Target, an Actinomycetota methylated-DNA--[protein]-cysteine S-methyltransferase: MAVRVVSYAVPAWGVGELWYERGTLVNHELPRAGRPPRGVGSSPLVDRIRAYFAGHPVAYEGVAIDLSWTTPFQQSVADVLRDVPYGETVTYGELAVLAGHPNAHRAAGTFCAGNRFPLILPCHRVVSATGVGSYGSLGAPYKRRLLALEGVER

Starting nanobody: QVQLVESGGGLVQAGGSLRLSCAASGITFSINLMGWYRQAPGKERELVAGINLRSPIIYYADSVKGRFTISRDNAKNTVYLQMNSLKPEDTAVYYCAALERGRDDIAYWGQGTQVTVSS

Predicted complex (target, then binder):
């Protein structure tokens, strides 16, 4: 089965993509300026994502994502991430403790850096002890922009 | 500095219940997470339960899920561990622990309270 790609546009943020295999979300690319739209079809998840970028808290419970590749530790981290509320943050140390592995904050950070499902697994809400931290290839400025949208920054 | 004081330990028969308390004092505004560890003689200290103090995010070890409940009273700077359906395997010294904002490792430990579950 081929991967089905659904593009969506968010004003001032650019084009994002949802990637599906057999109806299960396998990847989410956050909106980026300069990404050309591609793929065909629709997804009911797009409406929720657009509402998020419009400044509304959005719940993603029940969204089927492919975590079959994760270790038991990574599954625990993902479970905690789903519970970090809109407008709140945790540190990597807190995430590691809440995932049941209090000495594993670096490994938790590695999982966040490779997050395939931003927003659904809200790694942008995980910060370093001393600042906002990194955010994969999109970088700290994008992460700050997401946090500012949620009202976190002062 | 933060001080953590545990209370509520004791001797109880299997199937019984105990409620542990951990009162935090000192400069407590920087504490973001508190938890309970336990250590049986000759064993390593293990995390039993943890609670985020700003959000309702809670961790339980598999060995205690459904039997133990962690809760907090922010007005009293106190965290509780309600331990039900106790088993002899729960016998240990129970330690309160706190993770400070700006740290990735546990910053403060209590002195411990003994829990003994007789068969």
């Amino acid at each position: 089965m081929a991967v089905r790609v659904v593009s969506y546009a968010v004003p001032a943020w650019g084009v994002g993509e949802l990637w599906y295999e057999r109806g299960t979300l396998v990847n989410h690319e956050l909106p980026r300026a300069g990404r050309p739209p591609r793929g065909v079809g629709s997804s009911p998840l797009v409406d929720r994502i657009r509402a998020y970028f419009a400044g509304h808290p959005v719940a993603y419970e029940g969204v089927a994502i492919d975590l079959s590749w994760t270790t038991p530790f990574q599954q625990s981290v993902a479970d905690v991430l789903r519970d970090v509320p809109y407008g709140e943050t945790v540190t990597y140390g807190e995430l590691a403790v809440l995932a049941g592995h209090p000495n594993a904050h670096r490994a938790a950070g590695t999982f966040c850096a490779g997050n395939r499902f931003p927003l659904i697994l809200p790694c942008h809400r995980v910060v370093s002890a001393t600042g906002v931290g990194s955010y994969g290839s999109l970088g700290a400025p994008y992460k700050r922009r997401l946090l500012a949208l949620e009202g976190v920054e002062r | 500095q933060v001080q953590l004081v545990e209370s509520g330990g004791g001797l109880v028969q299997a199937g019984g219940s105990l409620r542990l308390s951990c009162a935090a004092s000192g400069i407590t505004f920087s504490i973001n997470l508190m938890g309970w560890y336990r250590q049986a003689p000759g064993k390593e200290r293990e995390l039993v339960a943890g609670i985020n103090l700003r959000s309702p995010i809670i961790y339980y070890a598999d060995s205690v899920k459904g039997r133990f409940t962690i809760s907090r009273d922010n007005a009293k700077n106190t965290v509780y561990l309600q331990m039900n359906s106790l088993k002899p395997e729960d016998t240990a010294v129970y330690y309160c622990a706190a993770l400070e904002r700006g740290r990735d490792d546990i910053a403060y430990w209590g002195q411990g309270t003994q829990v003994t579950v007789s068969s």

The site centers on the target's helical stretch from Y92 to A99 and the flanking loops. It offers an acidic side chain, E94, beside a hydrophobic patch formed by V97 and L98. Numbering is sequential along each chain, not an antibody scheme.

At the start, binder N32 hydrogen-bonds to target E94, and binder R54 forms a salt bridge with it. The nanobody's L33, I57 and Y59 surround target L98, its framework residues Y37 and L47 cover target P102, and its CDR3 reaches target G93 and H105. All structures and outcomes here are computed rather than measured, with each effect judged by comparing predicted interfaces.

## Variant 1

Y59F, in CDR2, scores far below the starting design. The tyrosine lies against target L98, A99 and G100, and without its hydroxyl the nanobody cannot be placed reliably. Y59 shows no hydrogen bond to the target, so the contacts don't explain the drop.

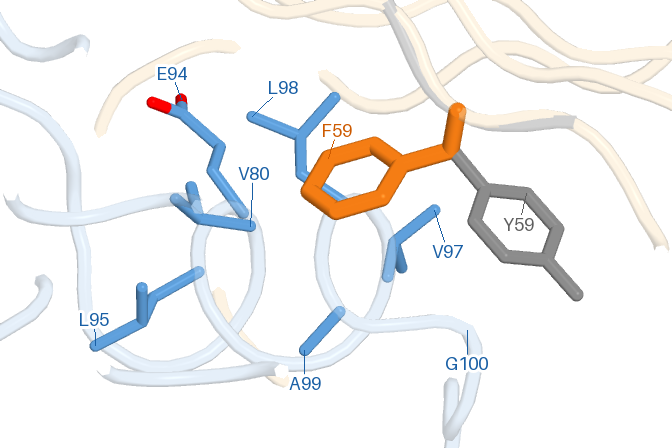
Y59F laid onto the earlier pose near target L98, A99 and G100, with the old side chain gray, the new one orange and target residues blue. In every panel, a dashed line is a polar contact in that particular model; the text counts only contacts that most of the models share.

## Variant 2

L33R/Y59H is strongly disfavored by the calculation. Binder L33, in CDR1, sits against target E94, V97 and L98. Arginine could in principle pair with the glutamate, but no dependable pose emerges. Added polarity over the hydrophobic patch may be the cause, though either replacement could be responsible.

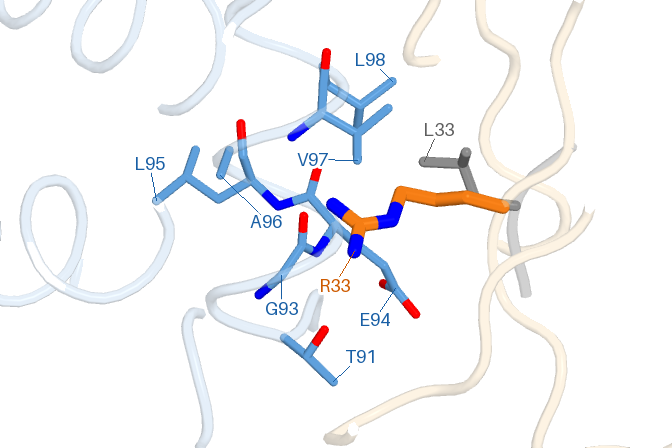
L33R laid onto the earlier pose, beside target E94, V97 and L98.

## Variant 3

With R54H/Y59F, the modelled interface deteriorates. Binder H54 loses the arginine's salt bridge to target E94 and finds no steady partner. The nanobody shifts, bringing F59 against target V80, D83 and L98. Its framework leaves target P102, and new contacts, including a hydrogen bond from binder Y37 to the target V97 backbone, apparently don't compensate.

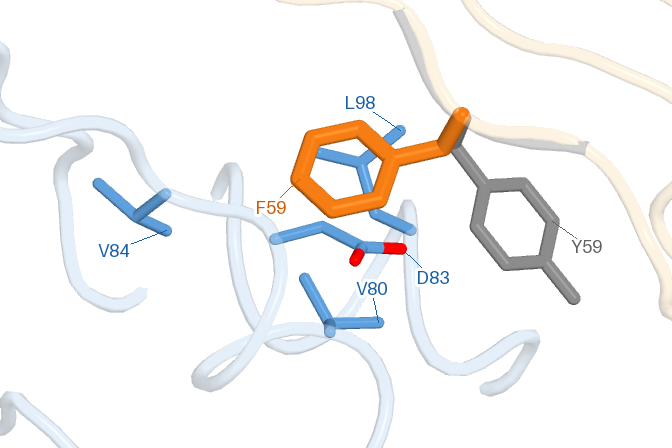
Y59F near target V80, D83 and L98, with the old binder laid onto the new pose.

## Variant 4

The CDR3 pair G102W/D104Q scores far below the start. Binder G102 only grazes target A129, while D104 hydrogen-bonds to the target G93 backbone and rests against target H105. Both replacements add size and might crowd the loop, but the pose is too uncertain to tell.

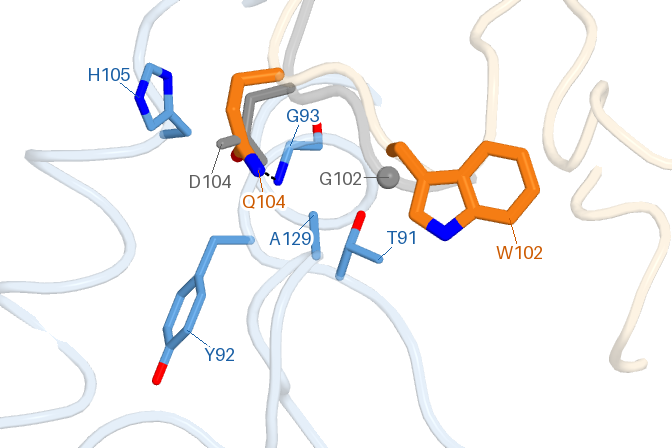
G102W and D104Q with target G93, H105 and A129.

## Variant 5

G102S scores above the start and becomes the running best. Like the glycine, the serine merely brushes target A129, so its contacts don't account for the gain. One possibility is that replacing flexible glycine steadies CDR3.

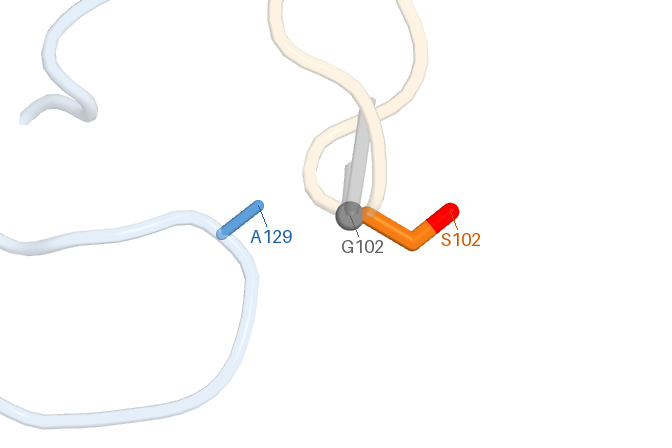
G102S beside target A129.

## Variant 6

D104F/D105R makes the modelled interface deteriorate sharply. In the running best, binder D104 leans on target G93 and H105, while D105 hardly reaches that histidine. The variant has no trustworthy placement. Trading two small acids for an aromatic ring and a long cation may change the loop's bulk and charge too much.

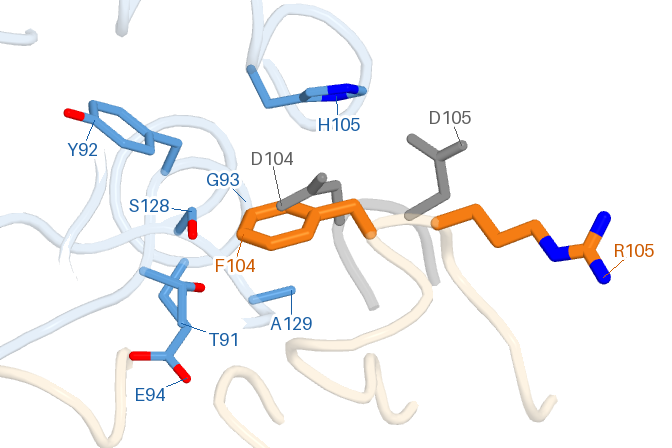
D104F and D105R laid onto the earlier pose, near target G93 and H105.

## Variant 7

The calculation heavily disfavors R54Y/R101K. Both arginines are peripheral in the running best: R54 now skims target E88, and R101 skims target T91 and A129. Such light contacts don't explain why the prediction fails to settle on a pose.

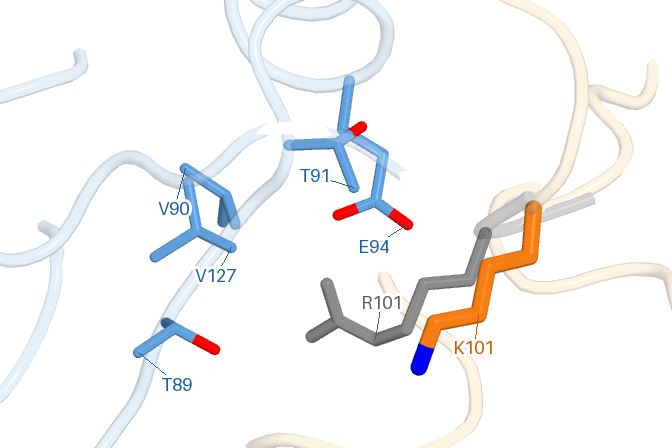
R101K with target T89, T91 and E94.

## Variant 8

With I57L/I58T, in CDR2, the modelled interface improves, and both replacements are carried forward. Binder L57 keeps the isoleucine's contacts with target D83, V84 and L98, and position 58 stays at the fringe of target L98. Binder R101 also moves near target R154, a like-charge approach unlikely to help. A better-fitting leucine or a subtle effect of threonine on the strand is plausible, but neither is isolated.

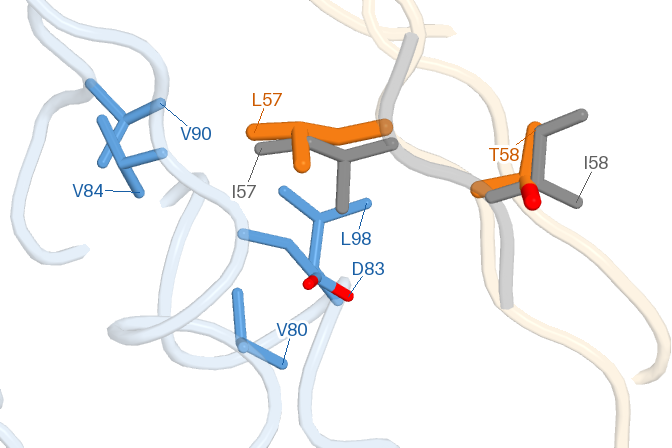
I57L and I58T with target D83, V84 and L98.

## Variant 9

R103G/I106F scores about level with the running best and is not kept. Binder position 103 remains marginal to target A129. F106 settles against target V97 and P102, whereas the isoleucine only grazes target N103. Meanwhile, binder Y37 loses target P102, and binder L47 loses target V97 and G100. The ring seems to take over surface that the framework already covers.

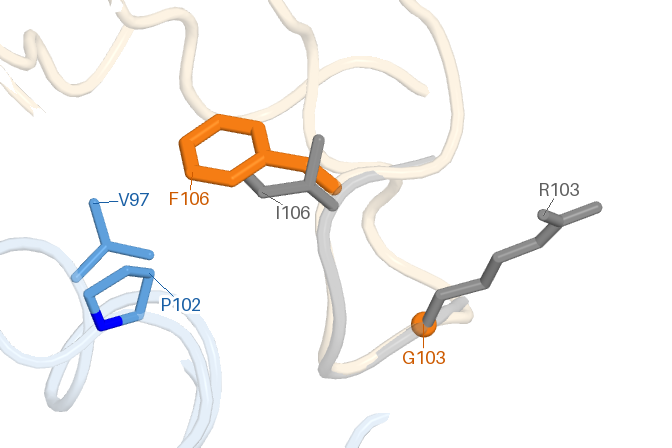
R103G and I106F, shown with target V97 and P102.

## Variant 10

R54Y/Y59W falls far below the running best. It alters a light contact with target E88 at position 54 and the tyrosine's fit against target L98, A99 and G100, leaving no reliable pose. Tryptophan may be too large here, but R54Y also appears in variant 7 and could contribute.

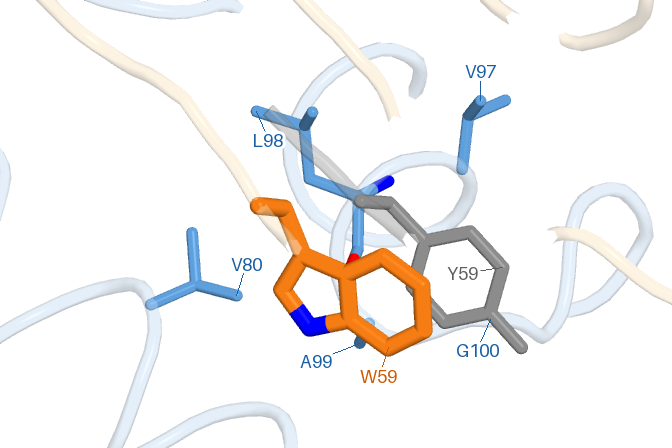
Y59W with target L98, A99 and G100.

## Variant 11

S55P/D105Q is favored by the calculation and becomes the running best. Where serine scarcely reaches target E88, binder P55 nestles against target P85, E88 and V90. Proline offers a compact nonpolar ring and may also stiffen CDR2. Binder Q105 makes fuller contact with target H105 than the aspartate does.

Neighbors adjust too. Binder N52 exchanges a hydrogen bond to target E94 for contact with target L98. Binder D104 gains a hydrogen bond to target T91 while giving up packing against target G93 and H105. Either replacement, or both, could drive the gain.

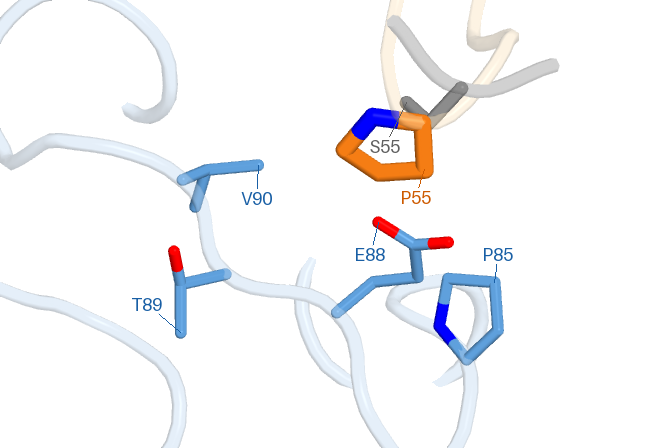
S55P with target P85, E88 and V90.

## Variant 12

L99F/D104E leaves the modelled interface about as good as before and is not adopted. Binder F99 retains target G93 and E94 and adds target V97. Binder E104 keeps the hydrogen bonds to target T91 and the G93 backbone, and adds one to the target A129 backbone. Extra contacts evidently need not bring a net gain.

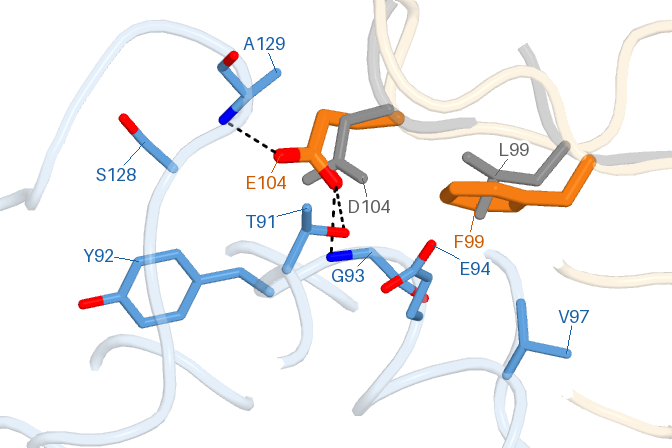
L99F and D104E with target T91, G93, V97 and A129.

## Variant 13

Under L33F/Y59E, the modelled interface deteriorates badly. Both positions leave the hydrophobic patch as the nanobody shifts. Binder F33 meets target R38, while E59 forms a salt bridge with that arginine and a hydrogen bond to the target G39 backbone. Binder L47 loses target V97 and P102, and binder D104 loses its bond to target T91. The new salt bridge appears a poor exchange for those contacts.

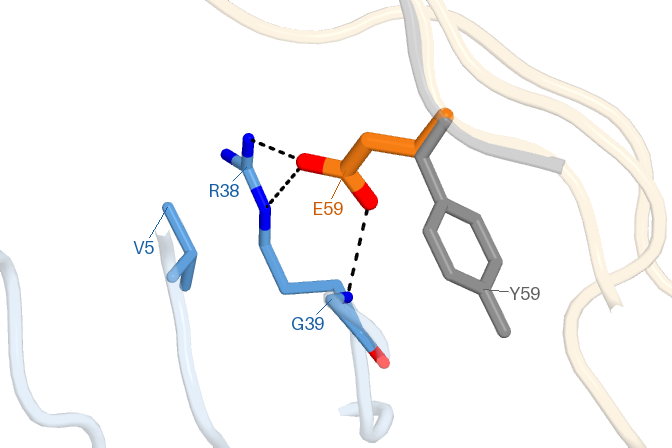
Y59E near target R38 and G39, with the old binder laid onto the new pose.

## Variant 14

Y59D/L99V is strongly disfavored. Aspartate puts a charge where the tyrosine ring covers target L98, A99 and G100, and valine shortens the side chain resting on target G93 and E94. Lost nonpolar packing is a reasonable guess, though there is no dependable pose to inspect.

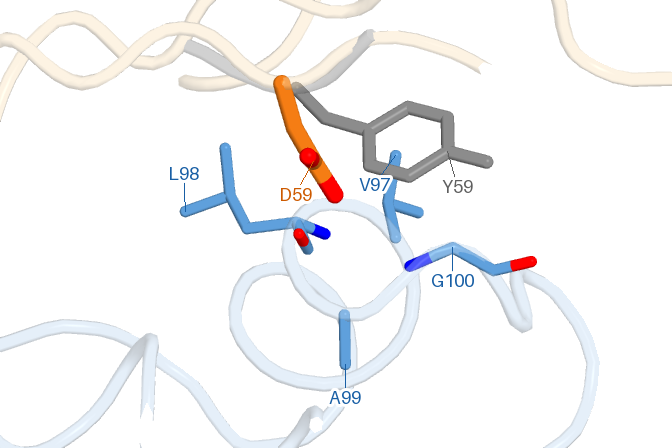
Y59D laid onto the earlier pose, beside target L98, A99 and G100.

## Variant 15

T58S/Y59F roughly ties with the running best, which stays in place. Binder S58 still just brushes target L98, and F59 keeps the tyrosine's contacts with target L98, A99 and G100. Unlike in variant 1, the hydroxyl is dispensable here. The accumulated replacements may hold the pose more firmly, or T58S may compensate.

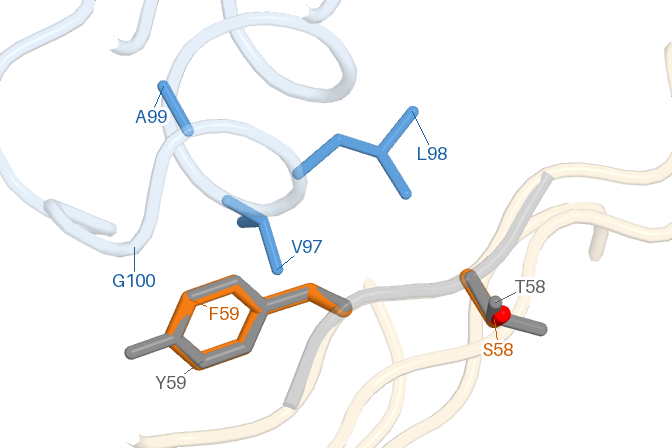
T58S and Y59F with target L98, A99 and G100.

## Variant 16

P55R/L99I scores far below the running best. Binder R55 gains a salt bridge to target E88 but gives up the proline's contacts with target P85 and V90. Binder I99 touches target V97 instead of G93 and E94, and binder N52 loses target L98. The lost packing probably outweighs the charge pair, though the two replacements cannot be separated.

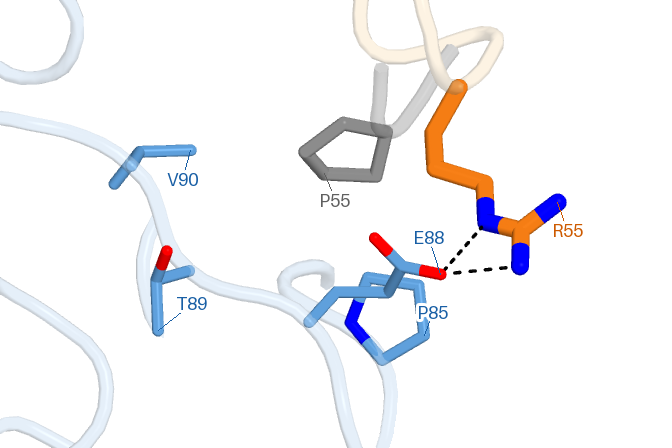
P55R with target P85, E88 and V90.

## What this target wants

The overall best is variant 11, which carries S55P/I57L/I58T/G102S/D105Q and scores far above the start, with a confidently predicted interface.

Its sequence: QVQLVESGGGLVQAGGSLRLSCAASGITFSINLMGWYRQAPGKERELVAGINLRPPLTYYADSVKGRFTISRDNAKNTVYLQMNSLKPEDTAVYYCAALERSRDQIAYWGQGTQVTVSS

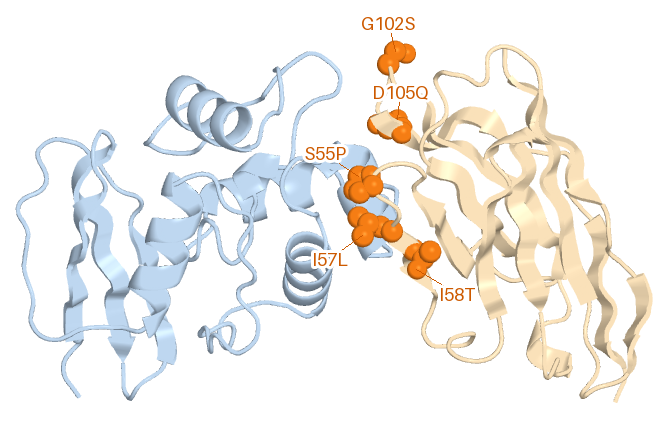
The whole final complex, with the target pale blue, the binder pale orange and side chains that differ from the start as orange spheres.

The predictions favor a largely nonpolar cover over target V97, L98 and P102, supplied by binder L33, Y37, L47, L57, Y59 and I106. Tyrosine is the safest choice at 59, with phenylalanine tolerated in only one setting. Compact proline at binder 55 suits the target loop around P85 and V90.

Polar partners sit alongside this cover. In the final model, target E94 takes a hydrogen bond from binder N32 and a salt bridge from binder R101, while binder R54 lies against target E88. An acid at binder 104 hydrogen-bonds to target T91 and the G93 backbone. Nearby, the favored CDR3 has leucine at 99, serine at 102 and glutamine at 105, and it tolerates L99F/D104E.

The predictions disfavor variants with charge at binder 33 or 59, bulky aromatics at 102 or 104, beta-branched residues at 99, or loss of R54, although each of these is seen only alongside another replacement. They also argue against giving up established packing to gain a salt bridge.